# Fitting two helices to a PPC domain

A protein surface made largely of strands and loops poses an awkward chemical problem. Its greasy side chains favor being covered, but they sit among charges, amides and backbone groups that pay a price for losing their water. A binder has to accommodate both. The site on our target, a PPC domain-containing protein, is such a mixture, and the starting design is a 66-residue minibinder that meets it with two helices.

Target sequence: MEYRRFGNKIIVRLDKGDEIITSIKRLCQEQKVFLGTVTGLGAIGHAVIGLFASGTKQYHSQERTGDMEIASLVGNISQMNGEVYLHVHATLTDATYQAFGGHLSSAVISCTGELVVEVIEGAIARAFNEEIGLNLIKFS

Starting binder sequence: QSKEEKLEEYKRELREEIKIAKKGVRFFKQKMKEVGGNKGPDYDYYKEEYDYTLRDLELLKRLLAQ

The predicted pose of the binder on its target:
Amino acid sequence: MEYRRFGNKIIVRLDKGDEIITSIKRLCQEQKVFLGTVTGLGAIGHAVIGLFASGTKQYHSQERTGDMEIASLVGNISQMNGEVYLHVHATLTDATYQAFGGHLSSAVISCTGELVVEVIEGAIARAFNEEIGLNLIKFS
Amino acid sequence: QSKEEKLEEYKRELREEIKIAKKGVRFFKQKMKEVGGNKGPDYDYYKEEYDYTLRDLELLKRLLAQ
Repeated sequence: MEYRRFGNKIIVRLDKGDEIITSIKRLCQEQKVFLGTVTGLGAIGHAVIGLFASGTKQYHSQERTGDMEIASLVGNISQMNGEVYLHVHATLTDATYQAFGGHLSSAVISCTGELVVEVIEGAIARAFNEEIGLNLIKFS
Repeated sequence: QSKEEKLEEYKRELREEIKIAKKGVRFFKQKMKEVGGNKGPDYDYYKEEYDYTLRDLELLKRLLAQ
């Protein structure tokens, strides 16, 4: 992974073998980004996607392997206990030209990934919400 | 509002946050068990949420003890 900051924006190139979620977390921790957004695209060979079933409060995941395109990657950056917390979704396409996706738990770059991180000055926390069964953004 | 009143309000808020964090720790721990063990992507998701929530709970407890 290589990145460079331009004001409140960080341009990122992910390299073959980089895992997207851990790479973004590392970057945000190094650059002190505790509030912001991430967008991107790229090519991956492995992904774990998920869906939260609201009726059961159950996370269901699916592992995918093979050549895939990231048609879109969208996320936000918050923190818990001063640690970077990422919430990222992606739309992926495969060799059949079908689109699928959801919550992105992990993905491994096969060629390149290209991201923009927008830094918002400040920090925002998350806290558990019993009604929903998730760690939600907490406004103070 | 006095300094003492502000401190008691702060401590009351911390106690409420601790209650919520404890519920989160129990919830995510139970979900880790329900997905059938110690590995796999569903387990890894809940493990990460559990770890975030547990570290938050430990910080809140330290703040209340000051």

Every structure and binding outcome here comes from computer prediction, and none is measured. Each step applies a pair of edits to the baseline, the best binder so far.

## Step 1: K23M and R55Y

K23M and R55Y seem, in the prediction, to leave affinity intact. On the binder's first helix, Met23 keeps the old lysine's contact with target Phe128 but gives up its salt bridge to Glu130. On the second, Tyr55 trades a salt bridge with target Glu83 for packing against Asn81 and Glu83. Either these ion pairs are worth little or the new contacts compensate. The baseline stays.

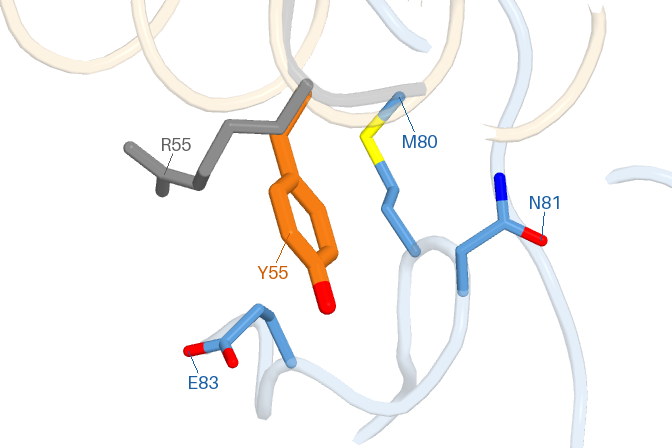
R55Y near target Met80, Asn81 and Glu83, with the old side chain gray, the new one orange and target residues blue. Throughout, dashed lines are the polar contacts of just the one model drawn; the description keeps to bonds found in a majority of the models.

## Step 2: K6E and E8A

K6E and E8A, applied to this binder, yield a predicted equivalent of the baseline. Both positions lie early in the first helix, and neither makes lasting contact with the target before or after, which probably explains the indifference. Neither edit is kept.

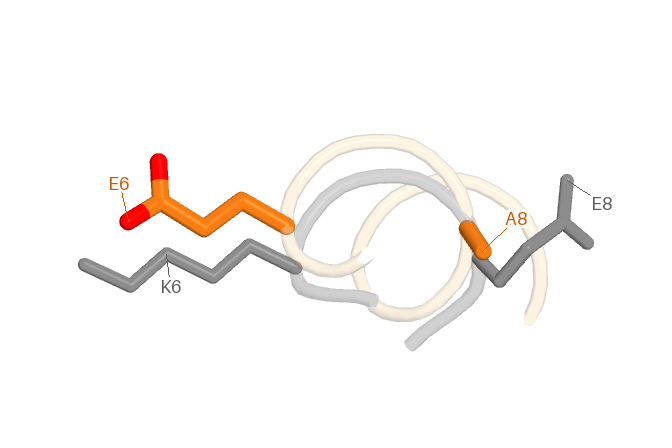
K6E and E8A, with no target residue near enough to draw.

## Step 3: E48L and K61Q

Benchmarked against the baseline, the E48L and K61Q variant ranks about equally for predicted binding. The binder's Glu48 forms a salt bridge with target Lys25, whereas leucine only grazes it. Position 61 stays clear of the target either way. That bridge looks dispensable, but nothing is gained and the baseline stands.

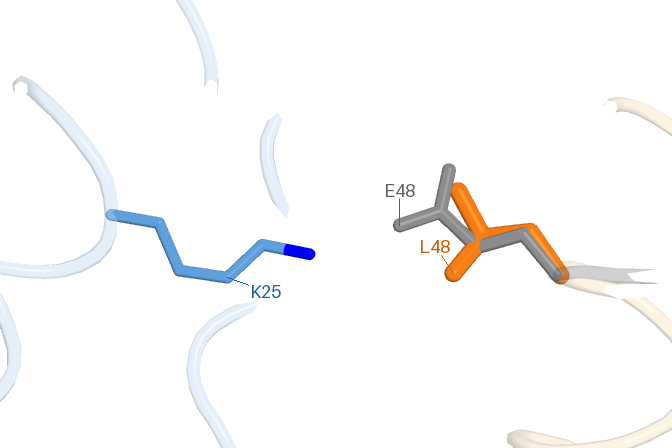
E48L beside target Lys25.

## Step 4: Y45R and E48A

Against the target, the Y45R and E48A variant is predicted to perform worse than the baseline. On the binder's second helix, Tyr45 rests against target Tyr59 and His103, while arginine retains only Tyr59. Ala48 loses the bridge to target Lys25. Since leucine at 48 was tolerated, suspicion falls on losing the ring at 45, though the edits are not tested separately. Both are dropped.

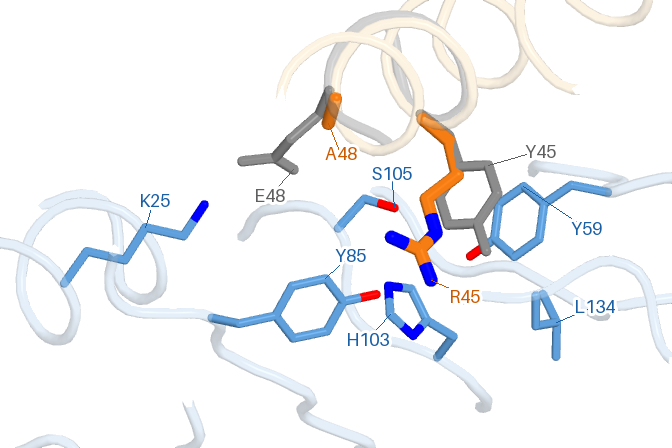
Y45R and E48A among target residues including Lys25, Tyr59 and His103.

## Step 5: R55W and L59V

Following R55W and L59V, the target is expected to be bound better than by the baseline. Trp55 gives up arginine's salt bridge but still lies against target Glu83, and it hydrogen bonds to the backbone of Met80 and Asn81. Val59 touches target Asn81 as leucine did, and the binder's Asp56 gains a hydrogen bond to that residue.

Tryptophan offers a broad face and a ring NH, which may suit this turn in the target better than a flexible arginine. The credit belongs to the pair, and both edits enter the new baseline.

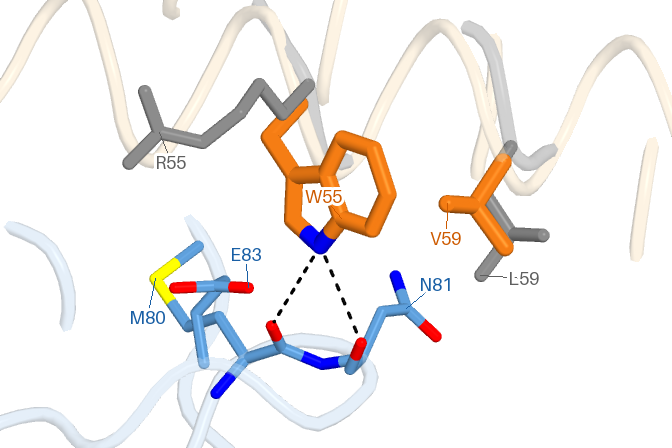
R55W and L59V beside target Met80, Asn81 and Glu83.

## Step 6: K23Y and Y52W

Relative to the baseline, K23Y and Y52W lower predicted affinity. Tyr23 still touches target Phe128 and Glu130, without the salt bridge. Trp52 covers the same target residues as the old tyrosine (Met80, Glu83, Val84 and Tyr85) but loses the hydrogen bond to Val84's backbone. The binder's Trp55 loses its backbone bonds too. The bulkier ring, lacking a hydroxyl, may unsettle this corner. The pair is discarded.

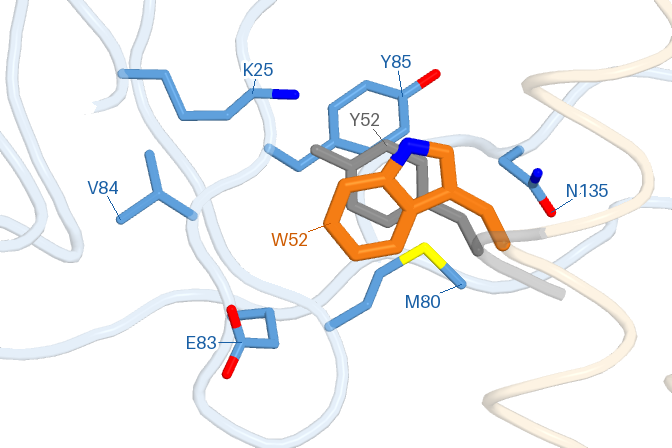
Y52W with target residues including Met80, Val84 and Tyr85.

## Step 7: I20A and K23P

I20A and K23P seem to leave modelled affinity unchanged. Ala20 no longer reaches target Phe128, while Pro23 touches Phe128 and Glu130 with no salt bridge. The binder's Thr53 also loses its hydrogen bond to target Asn135. The contacts do not explain why these losses cost so little, and proline usually strains a helix, so this tolerance deserves caution. The baseline is retained.

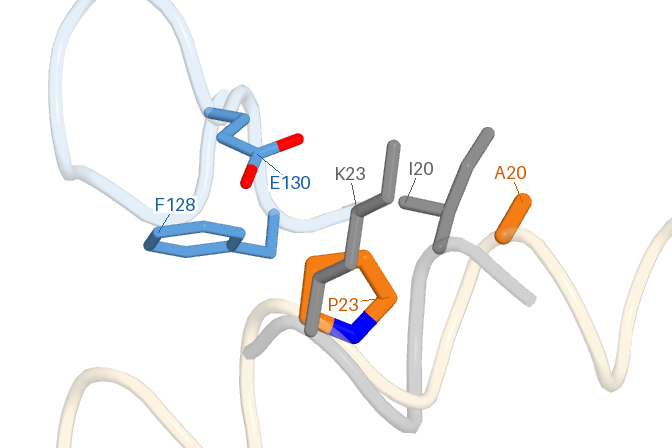
I20A and K23P near target Phe128 and Glu130.

## Step 8: E49F and V59Y

E49F and V59Y, applied to the baseline, yield a far looser binder in the prediction. Glu49, midway along the binder's second helix, hydrogen bonds to target Tyr85 and Asn135. Phenylalanine can do neither, and settles against Leu134 and Asn135 instead. The binder's Tyr59 keeps contact with target Asn81, but Trp55 loses its backbone bonds. Covering polar groups without offering them partners is a plausible cause, as is crowding at 59. Neither edit survives.

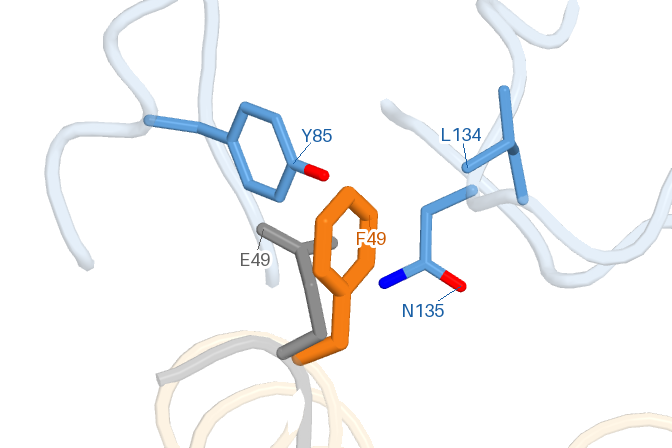
E49F beside target Tyr85, Leu134 and Asn135.

## Step 9: D42Y and W55R

Benchmarked against the baseline, the D42Y and W55R variant ranks lower for predicted binding. The binder's Asp42 hydrogen bonds to both the side chain and backbone of target Ser61, whereas tyrosine merely leans on His60 and Ser61. Restoring Arg55 recovers the bridge to target Glu83 but forfeits tryptophan's backbone bonds. Either loss could account for the decline, and the baseline holds.

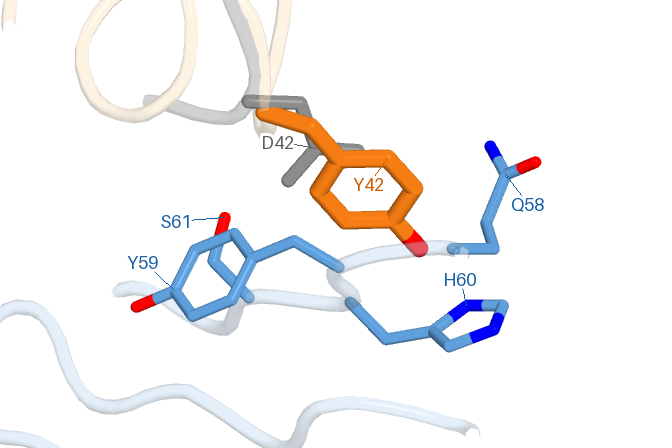
D42Y alongside target Gln58, Tyr59, His60 and Ser61.

## Step 10: K23E and E49N

Against the target, the K23E and E49N variant is predicted to perform far worse than the baseline. The binder adopts a different pose, in which neither new residue holds a contact. Asparagine is polar but shorter than glutamate and uncharged, so it may fail to link target Tyr85 and Asn135. Position 23 has tolerated neutral replacements, but an acid could repel target Glu130. The changed pose makes blame hard to assign, and both edits are set aside.

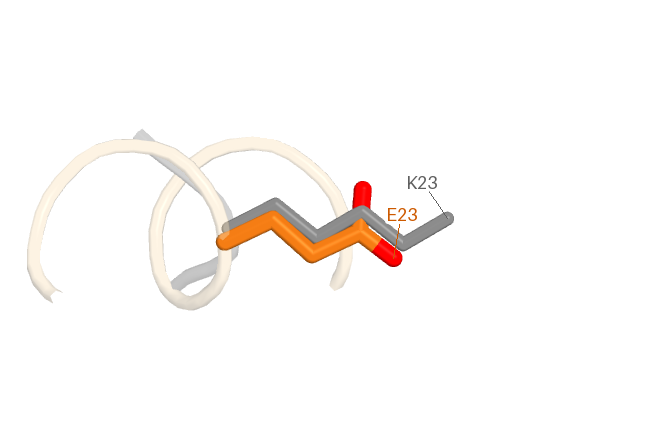
K23E, with the old binder laid onto the new pose and no target residue close enough to draw.

## Step 11: E17D and G24S

Following E17D and G24S, the target is expected to be bound worse than by the baseline. Asp17 preserves the salt bridge to target Lys138, and Ser24 presses on target Phe128, which glycine only brushes. Meanwhile the binder's Phe28 and Thr53 both lose contact with target Asn135. Perhaps even a small side chain at 24 nudges the helix out of place, though the shorter acid could also contribute. The baseline is unchanged.

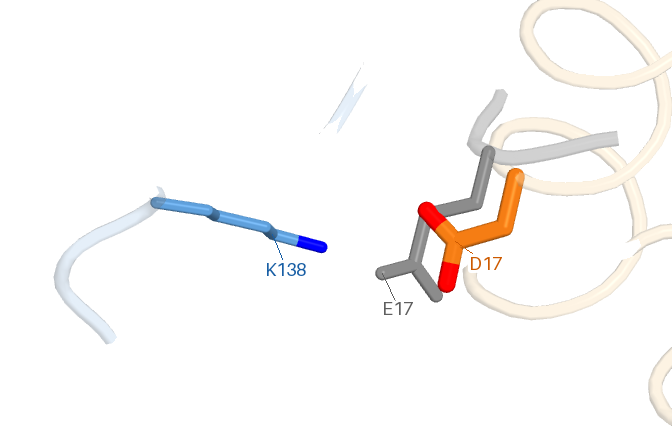
E17D beside target Lys138.

## Step 12: F28V and Y46V

Compared with the baseline, F28V and Y46V lower computed affinity. The binder's Phe28 lies against target Phe128 and Asn135, and valine reaches neither. Val46 still touches target Tyr59 but lacks the old tyrosine's hydrogen bond to its backbone. Both valines are probably too short for these jobs, and β-branched residues also tend to fit helices less comfortably. Neither is carried forward.

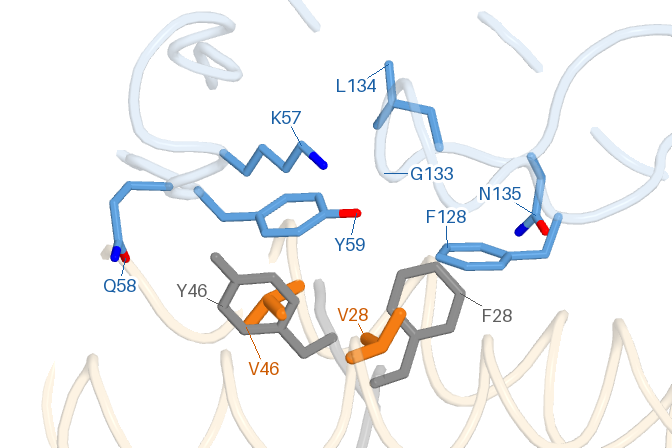
F28V and Y46V with target residues including Tyr59, Phe128 and Asn135.

## Step 13: F27L and E49Y

F27L and E49Y seem to diminish predicted affinity sharply. Leu27 keeps contact with target Phe128 and Gly133 but loses Lys57. Tyr49, like phenylalanine before it, sits against target Leu134 and Asn135, and its hydroxyl restores neither of glutamate's hydrogen bonds. Three different replacements of the binder's Glu49 now coincide with large drops, which strongly implicates that position even though each comes with a second edit. The pair is dropped.

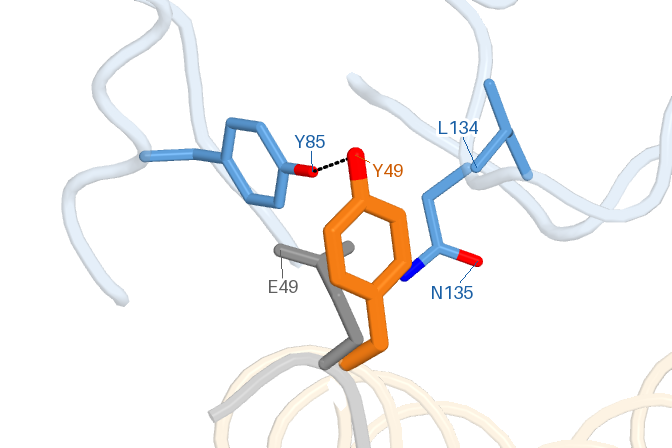
E49Y beside target Tyr85, Leu134 and Asn135.

## Step 14: F28T and E48Q

F28T and E48Q, applied to this binder, yield looser modelled binding than the baseline. Thr28 has no lasting hold on the target, and Gln48 loses the bridge to target Lys25. Given that leucine was acceptable at 48 and valine at 28 also accompanied a decline, the missing ring is the likelier cause. The baseline remains.

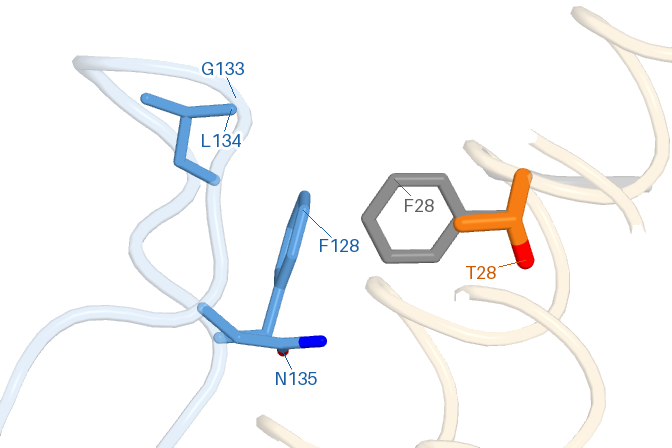
F28T near target Phe128, Gly133, Leu134 and Asn135.

## Step 15: F28W and L60F

Benchmarked against the baseline, the F28W and L60F variant ranks higher for predicted binding. Trp28 keeps the contacts with target Phe128 and Asn135 and also reaches Leu134. Phe60 rests on target Asn81, where leucine had no steady contact. The larger rings plausibly fill available space while leaving the binder's Glu49 bonded to its partners. Their separate contributions are unknown, and both join the new baseline.

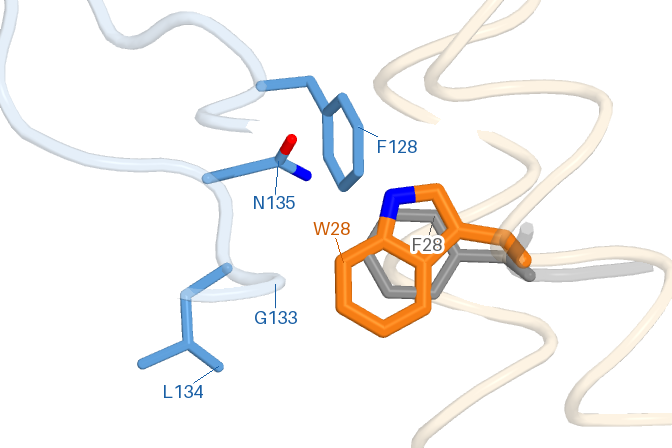
F28W against target Phe128, Gly133, Leu134 and Asn135.

## Step 16: P41F and D56Y

Against the target, the P41F and D56Y variant is predicted to perform far worse than the baseline. Phe41 keeps proline's contact with target Val48 but swaps Ser61 for Glu63. The binder's Asp56 touches target Met80 and hydrogen bonds to Asn81, while tyrosine abandons both for Arg126 and Ala127. The binder's Ile20 and Lys23 also slip off target Phe128, suggesting a disturbance that spreads to the other helix. Neither edit is kept.

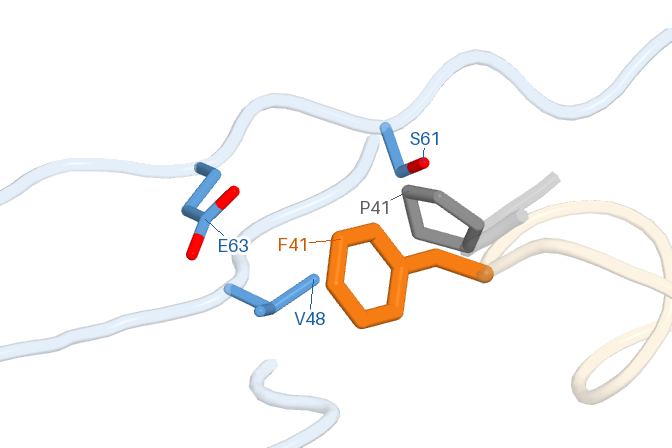
P41F near target Val48, Ser61 and Glu63.

## Step 17: Y45F and D56I

Following Y45F and D56I, the target is expected to be bound far worse than by the baseline. Phe45 preserves the packing against target Tyr59 and His103. Ile56 loses the contacts with target Met80 and Asn81, and only skims Arg126. With the ring at 45 still in place, losing the binder's Asp56 is the stronger suspect, as it may be in the previous step, although the missing hydroxyl could matter too. The baseline stands.

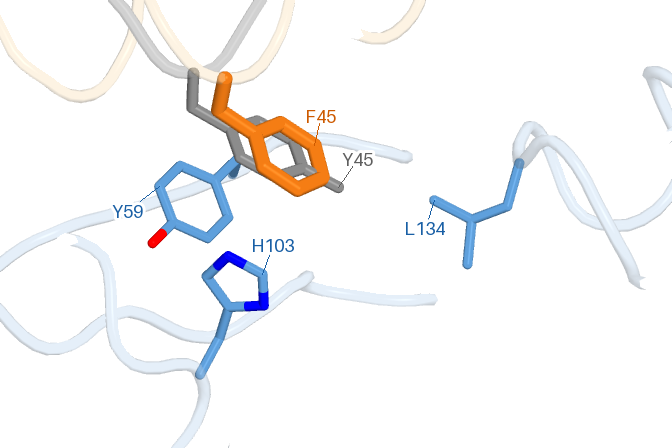
Y45F beside target Tyr59, His103 and Leu134.

## What this target wants

The best design overall comes from step 15 and carries F28W, R55W, L59V and L60F. Its predicted binding is far better than the starting design's, and its interface is modelled with confidence.

Final binder sequence: QSKEEKLEEYKRELREEIKIAKKGVRFWKQKMKEVGGNKGPDYDYYKEEYDYTLWDLEVFKRLLAQ

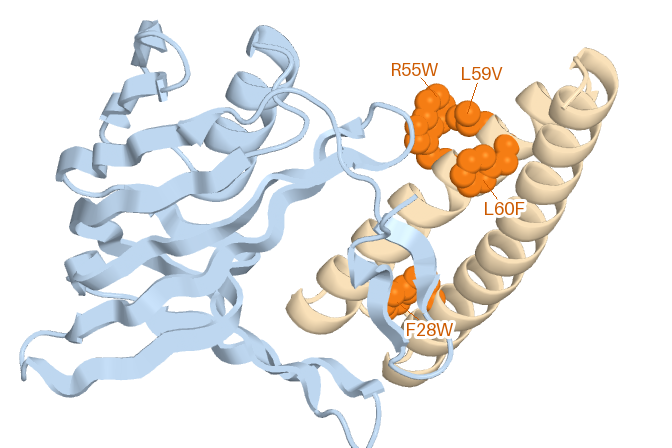
The final complex, with the target pale blue, the binder pale orange and the side chains that differ from the start as orange spheres.

The predictions favor a polar core flanked by aromatic rings, though the paired edits make each position's role an inference. The clearest preferences are for the binder's Glu49, bonded to target Tyr85 and Asn135, and its Asp56, bonded to target Asn81. The binder's Asp42 likewise appears to suit target Ser61.

Around these, the first helix favors a large ring at 28, with Phe27 beside it, to cover target Phe128 and its neighbors. On the second helix, a ring at 45 meets target Tyr59 and His103, while Tyr46 and Tyr52 combine packing with hydrogen bonds to the target's backbone. The binder's Trp55, Val59 and Phe60 gather around the target's stretch from Met80 to Glu83.

The salt bridges from binder positions 23, 48 and 55 look negotiable. What the predictions disfavor is replacing the acids at 49 and 56, shrinking the ring at 28, or exchanging a hydrogen-bonding side chain at 42 or 52 for bulk alone.